# Minibinder mutations against hydrogenase 2 maturation protease

The target is hydrogenase 2 maturation protease, a bacterial enzyme. The site comprises a β-strand, its neighboring loops and a helix. All structures and binding outcomes here are computational predictions, not experimental measurements.

Target sequence: MTSMLVAGVGNVFLGDDGFGVEVVRRLHERRTDAWPPNVRVIDYGIRGIDLYYTLLDGVDLAILVDATHRDGPPGTLYIVEPSTKNNNDGFEGDASPVLLSPHDLDPAKVLQAVQAMGGEVGRIVLIGCEPESLGTEDGQEGRMGLSAPVAVAVDKAVDTIETMIESMQAQTTSVNAGCVSQDHWRA

Starting binder sequence: SFDNDFYYIMLLIAPLDEKDEDGNPVYRIDVILRNEEGETKTKVYIAKSDRELRRILRRLFRRYINR

The two are predicted to dock like this:
């Protein structure tokens, strides 16, 4: 059975940096049943070290949900899956915890850091959203609450994640059944 | 095939300035694929309604994420 982690990351007191946490909160809010035993949906907030250790324990699919600056229009969703192959372009040795900054995650670097320390993460997917404001551009006080375009993006990210969870559950069942049957094998 | 040999995928789902009949943004969806040979392919879709956006995303997930 495929194990799955959905990890929300970010600081809800810094405006749109709360995107990942709000997505996880909304997933729990909309859920009427317990998650399947193989699915964990966790609000990590700013606890990047806890996320890192969870990934080191191993998981088949990790979905990281975080505000991500990639120079798109505010509210742009990014769904990024890097390769899981061992392609270390000189990332040798030091998998420093500094790579697990509590926001602006790079899924390729997270995967490389976890694998370098012996963690077994099968697939990693980032669901990111381009922020409009973190509430700090004017020199400070932070802000609770998401900007309008990012708030709209939360709904789409939630729908996406629910679809991914449902598809992984259904695909696991279909693959097992199909692998046992006779088949329409093609040599 | 190039589409079956990718090892990196990125979807960008970006609101455009144009609005649909309900006042929602028109969306551009870029699918960026990289194969094991390092070649990159980009496919672009335009969704002119929320229903069309959901339909396109379900198809892309089925094709590229749930394979």
């Amino acid at each position: 059975m495929t194990s799955m982690l959905v990890a929300g990351v970010g600081n809800v007191f810094l405006g749109d940096d709360g995107f990942g946490v709000e997505v996880v909160r909304r997933l729990h809010e909309r859920r009427t049943d317990a998650w399947p035993p193989n699915v964990r949906v966790i609000d990590y907030g700013i606890r990047g070290i806890d996320l890192y250790y969870t990934l080191l324990d191993g998981v088949d699919l990790a979905i990281l949900v975080d505000a991500t600056h990639r120079d798109g229009p505010p509210g742009t969703l990014y769904i990024v899956e890097p390769s899981t192959k061992n392609n270390n372009d000189g990332f040798e040795g030091d998998a420093s915890p500094v790579l697990l900054s509590p926001h602006d995650l790079d899924p390729a670097k997270v995967l490389q850091a976890v694998q370098a320390m012996g963690g077994e993460v099968g697939r990693i997917v980032l669901i990111g959203c381009e922020p409009e404001s973190l509430g700090t551009e004017d020199g400070q006080e932070g802000r609770m609450g998401l900007s309008a375009p990012v708030a709209v993006a939360v709904d789409k990210a939630v729908d996406t994640i629910e679809t991914m969870i449902e598809s992984m559950q259904a695909q696991t069942t279909s693959v097992n059944a199909g692998c046992v049957s006779q088949d329409h094998w093609r040599a | 095939s190039f589409d079956n040999d990718f090892y990196y995928i990125m979807l960008l789902i970006a609101p455009l300035d144009e609005k649909d009949e309900d006042g929602n943004p028109v969306y551009r969806i870029d699918v960026i694929l990289r194969n094991e040979e390092g070649e990159t392919k980009t496919k672009v879709y335009i969704a002119k309604s929320d229903r069309e956006l959901r339909r396109i995303l379900r198809r892309l997930f089925r094709r590229y994420i749930n394979r």

The 67-residue binder initially pairs its first strand with the target's through backbone hydrogen bonds to L77, I79, E81 and S83. Its helix meets the target helix around K156 and T160.

## N66T

The N66T variant is predicted to be a weaker binder than the starting design. In the binder's C-terminal loop, N66 rests on target S167, whereas threonine rests on M168. The backbone hydrogen bond to target Q171 persists, and the contacts do not clearly explain the decline.

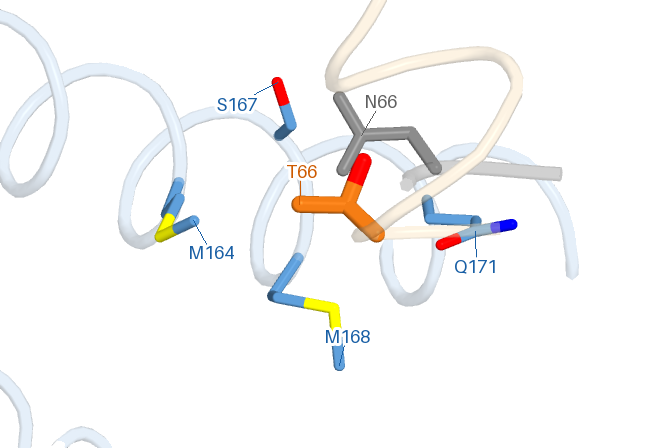
N66T near target M164, S167, M168 and Q171, with the old side chain gray, the new one orange and target residues blue. Throughout, dashed lines are the polar contacts of just the one model drawn; some don't hold up in repeat predictions, and the text doesn't count them.

## I65L

I65L presumably leaves binding on par with the starting design. At the end of the binder helix, leucine keeps the backbone hydrogen bond to target R123 and adds contact with E81, while binder L53 leaves target K156. Either hydrophobic isomer seems acceptable.

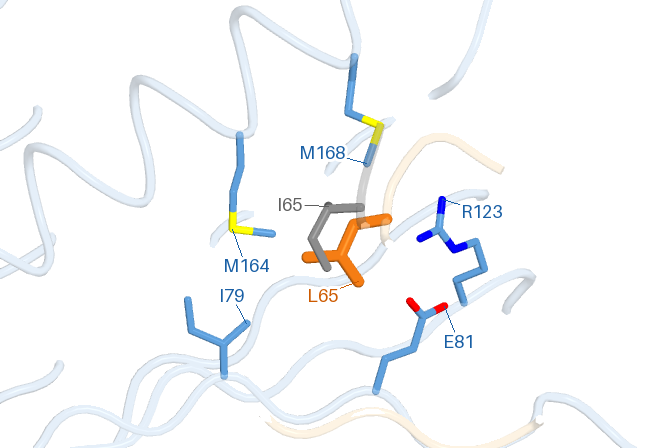
I65L beside target I79, E81, R123, M164 and M168.

## Y27N

Modeling suggests that the binder loses affinity upon Y27N. The tyrosine, on the second strand, lies against target K156. Asparagine hydrogen-bonds to that lysine instead, but binder D50 loses its salt bridge to it and binder L11 loses its packing on target I79. A ring may support the lysine's long aliphatic chain better than a small amide can.

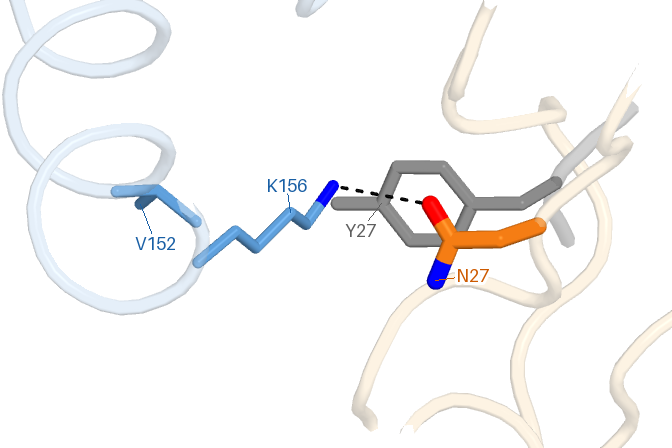
Y27N beside target V152 and K156.

## L12P

Should the binder carry L12P, its affinity is expected to hold steady. Both side chains touch target Y78 from the first strand, although binder E36 loses its salt bridge to target K85. Proline lacks a backbone NH and may be tolerated because residue 12 makes no backbone hydrogen bond to the target.

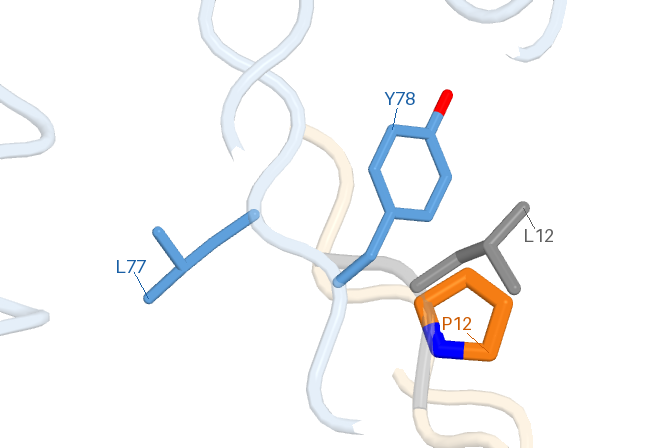
L12P beside target L77 and Y78.

## I9H and I13T

According to the prediction, the I9H/I13T variant binds far worse than the starting design. The original isoleucines pair through their backbones with target E81 and L77, respectively, and I13 also covers L77 and I79. The variant cannot be placed reliably on the target. More polar side chains may undermine the pairing strand, but the two effects cannot be separated.

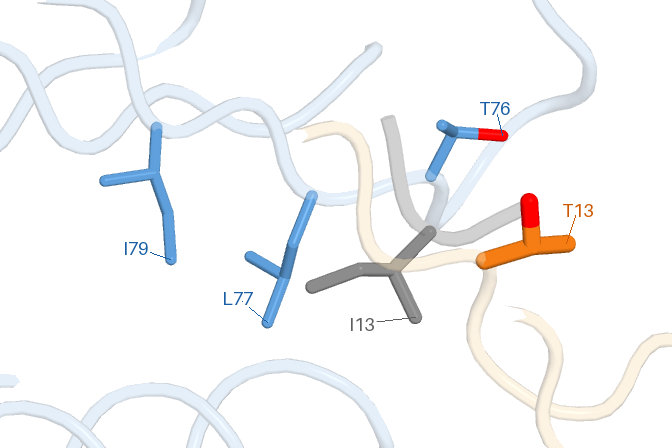
I13T with target T76, L77 and I79.

## R67Y

According to the structural model, R67Y decreases binding. The terminal arginine only grazes target Q171, while tyrosine lies against target R123 and the binder shifts. The new contact may come at the expense of the overall fit.

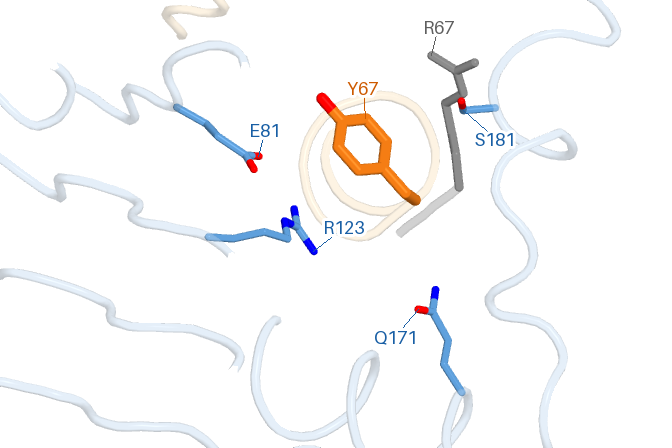
R67Y near target E81, R123, Q171 and S181.

## R54K

The R54K variant is predicted to bind as effectively as the starting design. Arginine on the binder helix forms a salt bridge with target D159, which the shorter lysine scarcely reaches. Binder Y7 gains contact with target K85. The salt bridge appears dispensable.

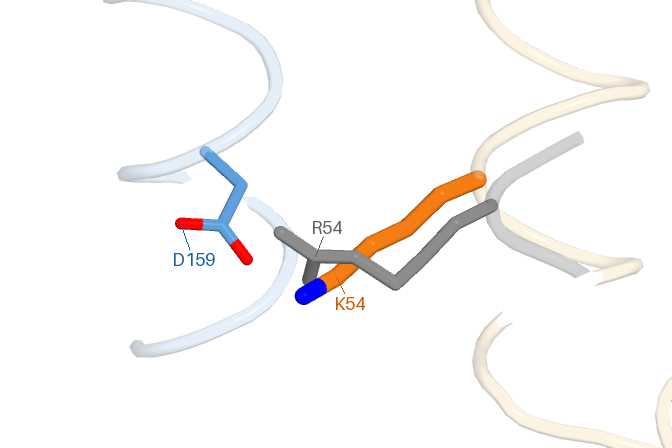
R54K beside target D159.

## L11T and I13R

Together, L11T and I13R presumably make binding inferior to that of the starting design. The backbone bonds from these residues to target I79 and L77 disappear, as does their hydrophobic packing there. T11 touches Y78, and R13 only brushes P73 and T76. Binder M10 now pairs with I79, suggesting that the strand slips out of register without its nonpolar side chains, though neither mutation is tested alone.

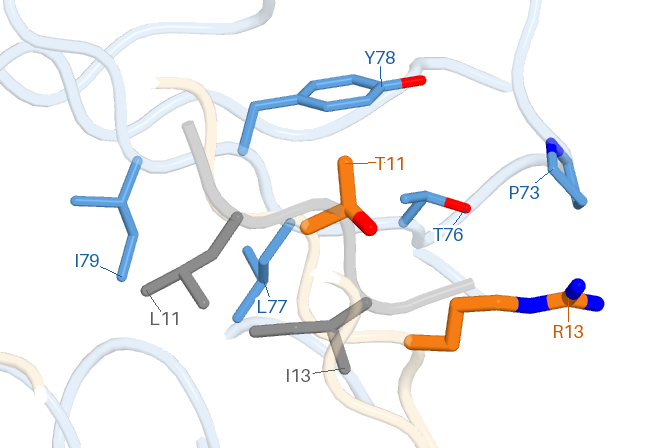
L11T and I13R near target P73, T76, L77, Y78 and I79.

## D50E and N66Q

Modeling suggests that affinity drops upon D50E and N66Q. Each lengthens a side chain by one methylene. On the binder helix, E50 retains the salt bridge to target K156, while Q66 still touches S167 and hydrogen-bonds to Q171. These similar contacts leave the loss unexplained.

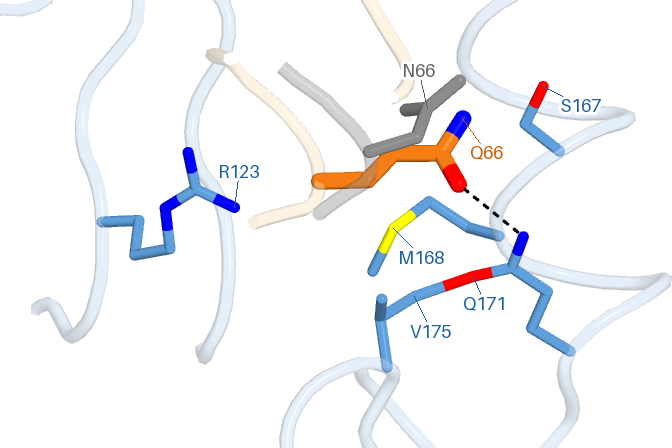
N66Q in the double variant, near target R123, S167, M168, Q171 and V175.

## N66Q

Should the binder carry N66Q alone, its affinity is expected to fall. Glutamine moves onto target M168, giving up the contacts with S167 and Q171. This mutation could therefore account for the preceding result. Asparagine may fit this loop better than either threonine or glutamine.

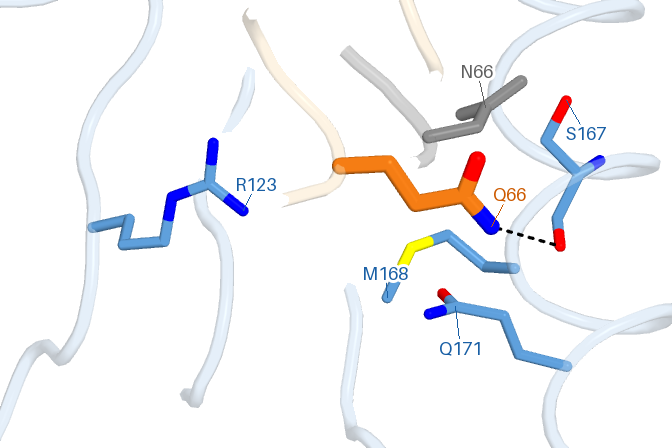
N66Q near target R123, S167, M168 and Q171.

## Y7D

According to the prediction, the Y7D variant binds better than the starting design. At the beginning of the pairing strand, aspartate preserves the packing and backbone bond with target S83 and adds another hydrogen bond to it. A short acceptor probably suits this polar loop better than a bulky ring. Y7D is carried forward.

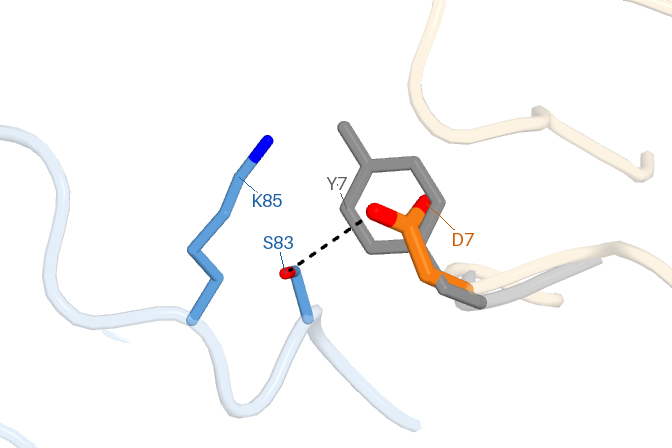
Y7D beside target S83 and K85.

## L12A

According to the structural model, L12A increases binding over the best design so far. Alanine still touches target Y78, and binder A14 and P15 now reach target P73 and G75. The small side chain may let this end of the strand settle closer, even though binder I13 and N66 lose contact with target I79 and M168, respectively. L12A is retained alongside Y7D.

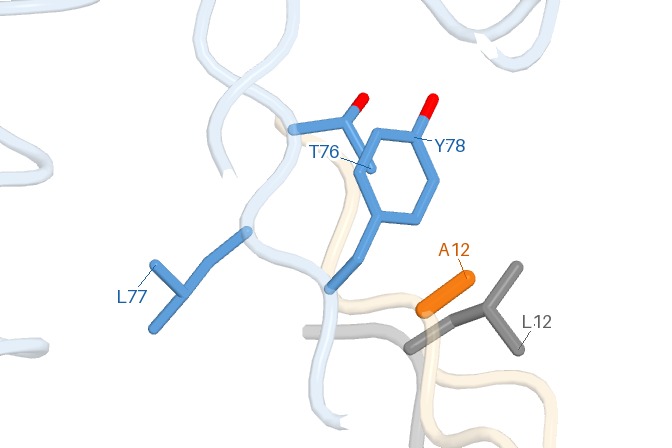
L12A beside target T76, L77 and Y78.

## Y8I

The Y8I variant is predicted to be a much weaker binder than the best design so far. Tyrosine covers target V80 and P82, whereas isoleucine hardly touches even E81. The binder shifts, losing the backbone bond from its D7 to target S83 and the salt bridge from its E36 to K85. A β-branched side chain may fit poorly here.

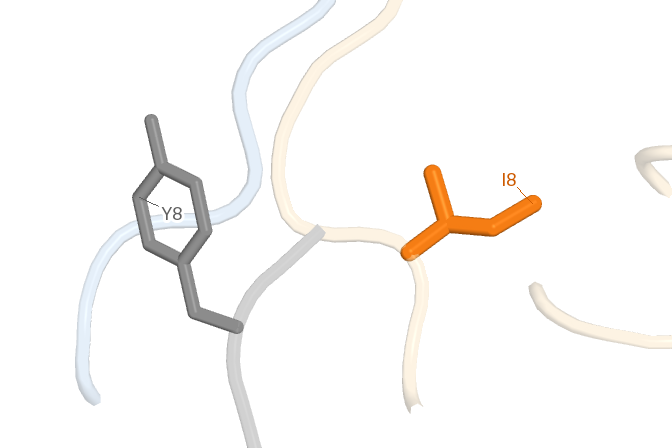
Y8I, with the old binder superposed on the new pose and no target residue close enough to draw.

## I65L with Y7D and L12A

In this background, I65L presumably leaves binding level with the best design so far. The backbone bond to target R123 again survives, and binder I9 gains contact with target E81. Isoleucine stays.

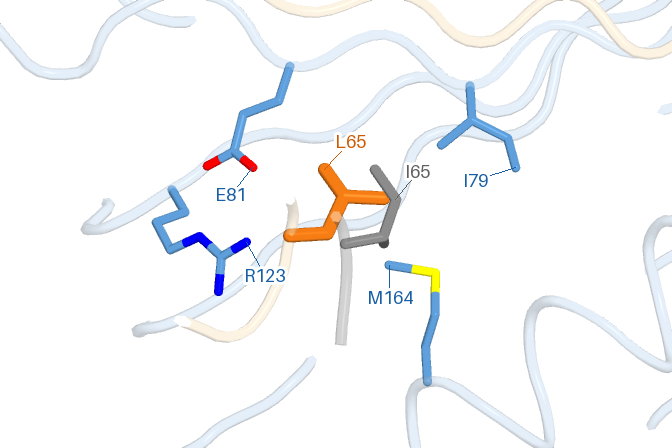
I65L beside target I79, E81, R123 and M164.

## Y8S and F61Y

Modeling suggests that the binder gains affinity upon Y8S and F61Y. Serine keeps contact with target P82 but leaves V80. On the binder helix, Y61 preserves the ring's packing on target I79 and T160 and adds a hydrogen bond to T160, plausibly through its hydroxyl. Binder R67 gains a salt bridge to target E81, while D7 loses its backbone bond to S83. Neither mutation can be credited alone, and both are carried forward.

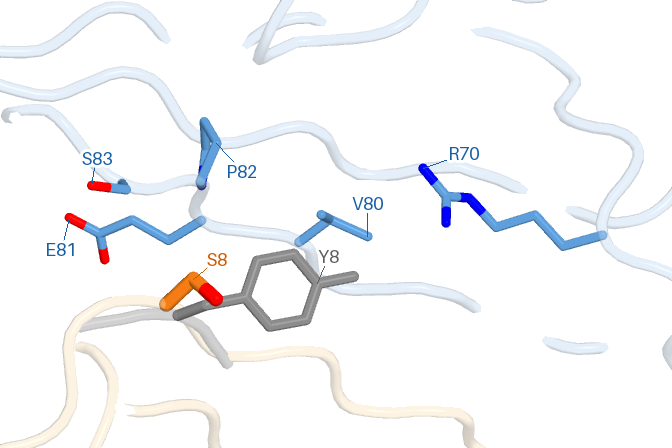
Y8S near target R70, V80, E81, P82 and S83.

## S8T and I13Y

Should the binder carry S8T and I13Y, its affinity is expected to fall far below that of the best design so far. T8 still touches target P82. Y13 keeps the pairing and packing with L77, reaches I79 and hydrogen-bonds to T160. However, binder Y61 loses I79, and binder A14 and P15 leave target P73 and G75. The new ring may crowd the interface, or β-branching at position 8 may again be unfavorable.

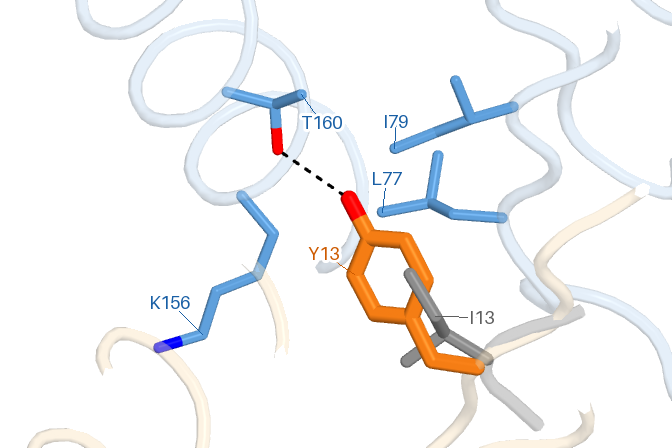
I13Y near target L77, I79, K156 and T160.

## M10D

According to the prediction, the M10D variant binds about as well as the best design so far. Methionine, in the middle of the pairing strand, lies across target R70, Y78 and V80. Aspartate keeps V80, loses Y78 and forms a salt bridge with R70, apparently an even exchange. Methionine stays.

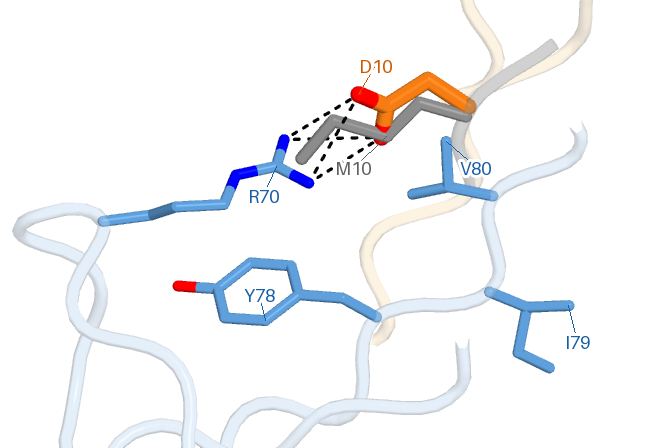
M10D beside target R70, Y78, I79 and V80.

## Final design and target preferences

The best design overall carries Y7D, Y8S, L12A and F61Y. It is predicted to bind far better than the starting design, with a confidently modeled interface.

Final binder sequence: SFDNDFDSIMLAIAPLDEKDEDGNPVYRIDVILRNEEGETKTKVYIAKSDRELRRILRRLYRRYINR

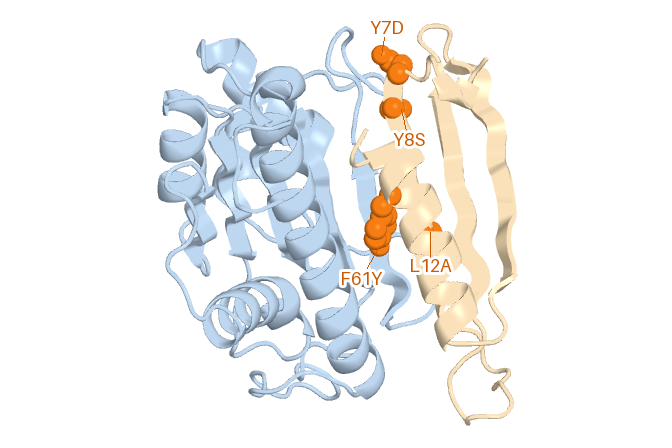
The final complex, with the target pale blue, the binder pale orange and side chains that differ from the start as orange spheres.

The predictions favor a binder strand paired with target L77, I79 and E81 through aliphatic residues at binder positions 13, 11 and 9. Around these, they favor aspartate at 7 for target S83 and alanine at 12 against Y78. Position 10 accepts methionine or aspartate. Against the target helix, they favor tyrosine at 27 on K156 and, in combination with serine at 8, tyrosine at 61 on I79 and T160. The binder's tail does best with N66 and R67, while conservative changes at 54 and 65 matter little.

The predictions disfavor β-branched residues at 8 and polar or bulky replacements at 9, 11 and 13, although much of that evidence comes from paired mutations. An added hydrogen bond that disturbs existing packing brings no predicted benefit in these variants.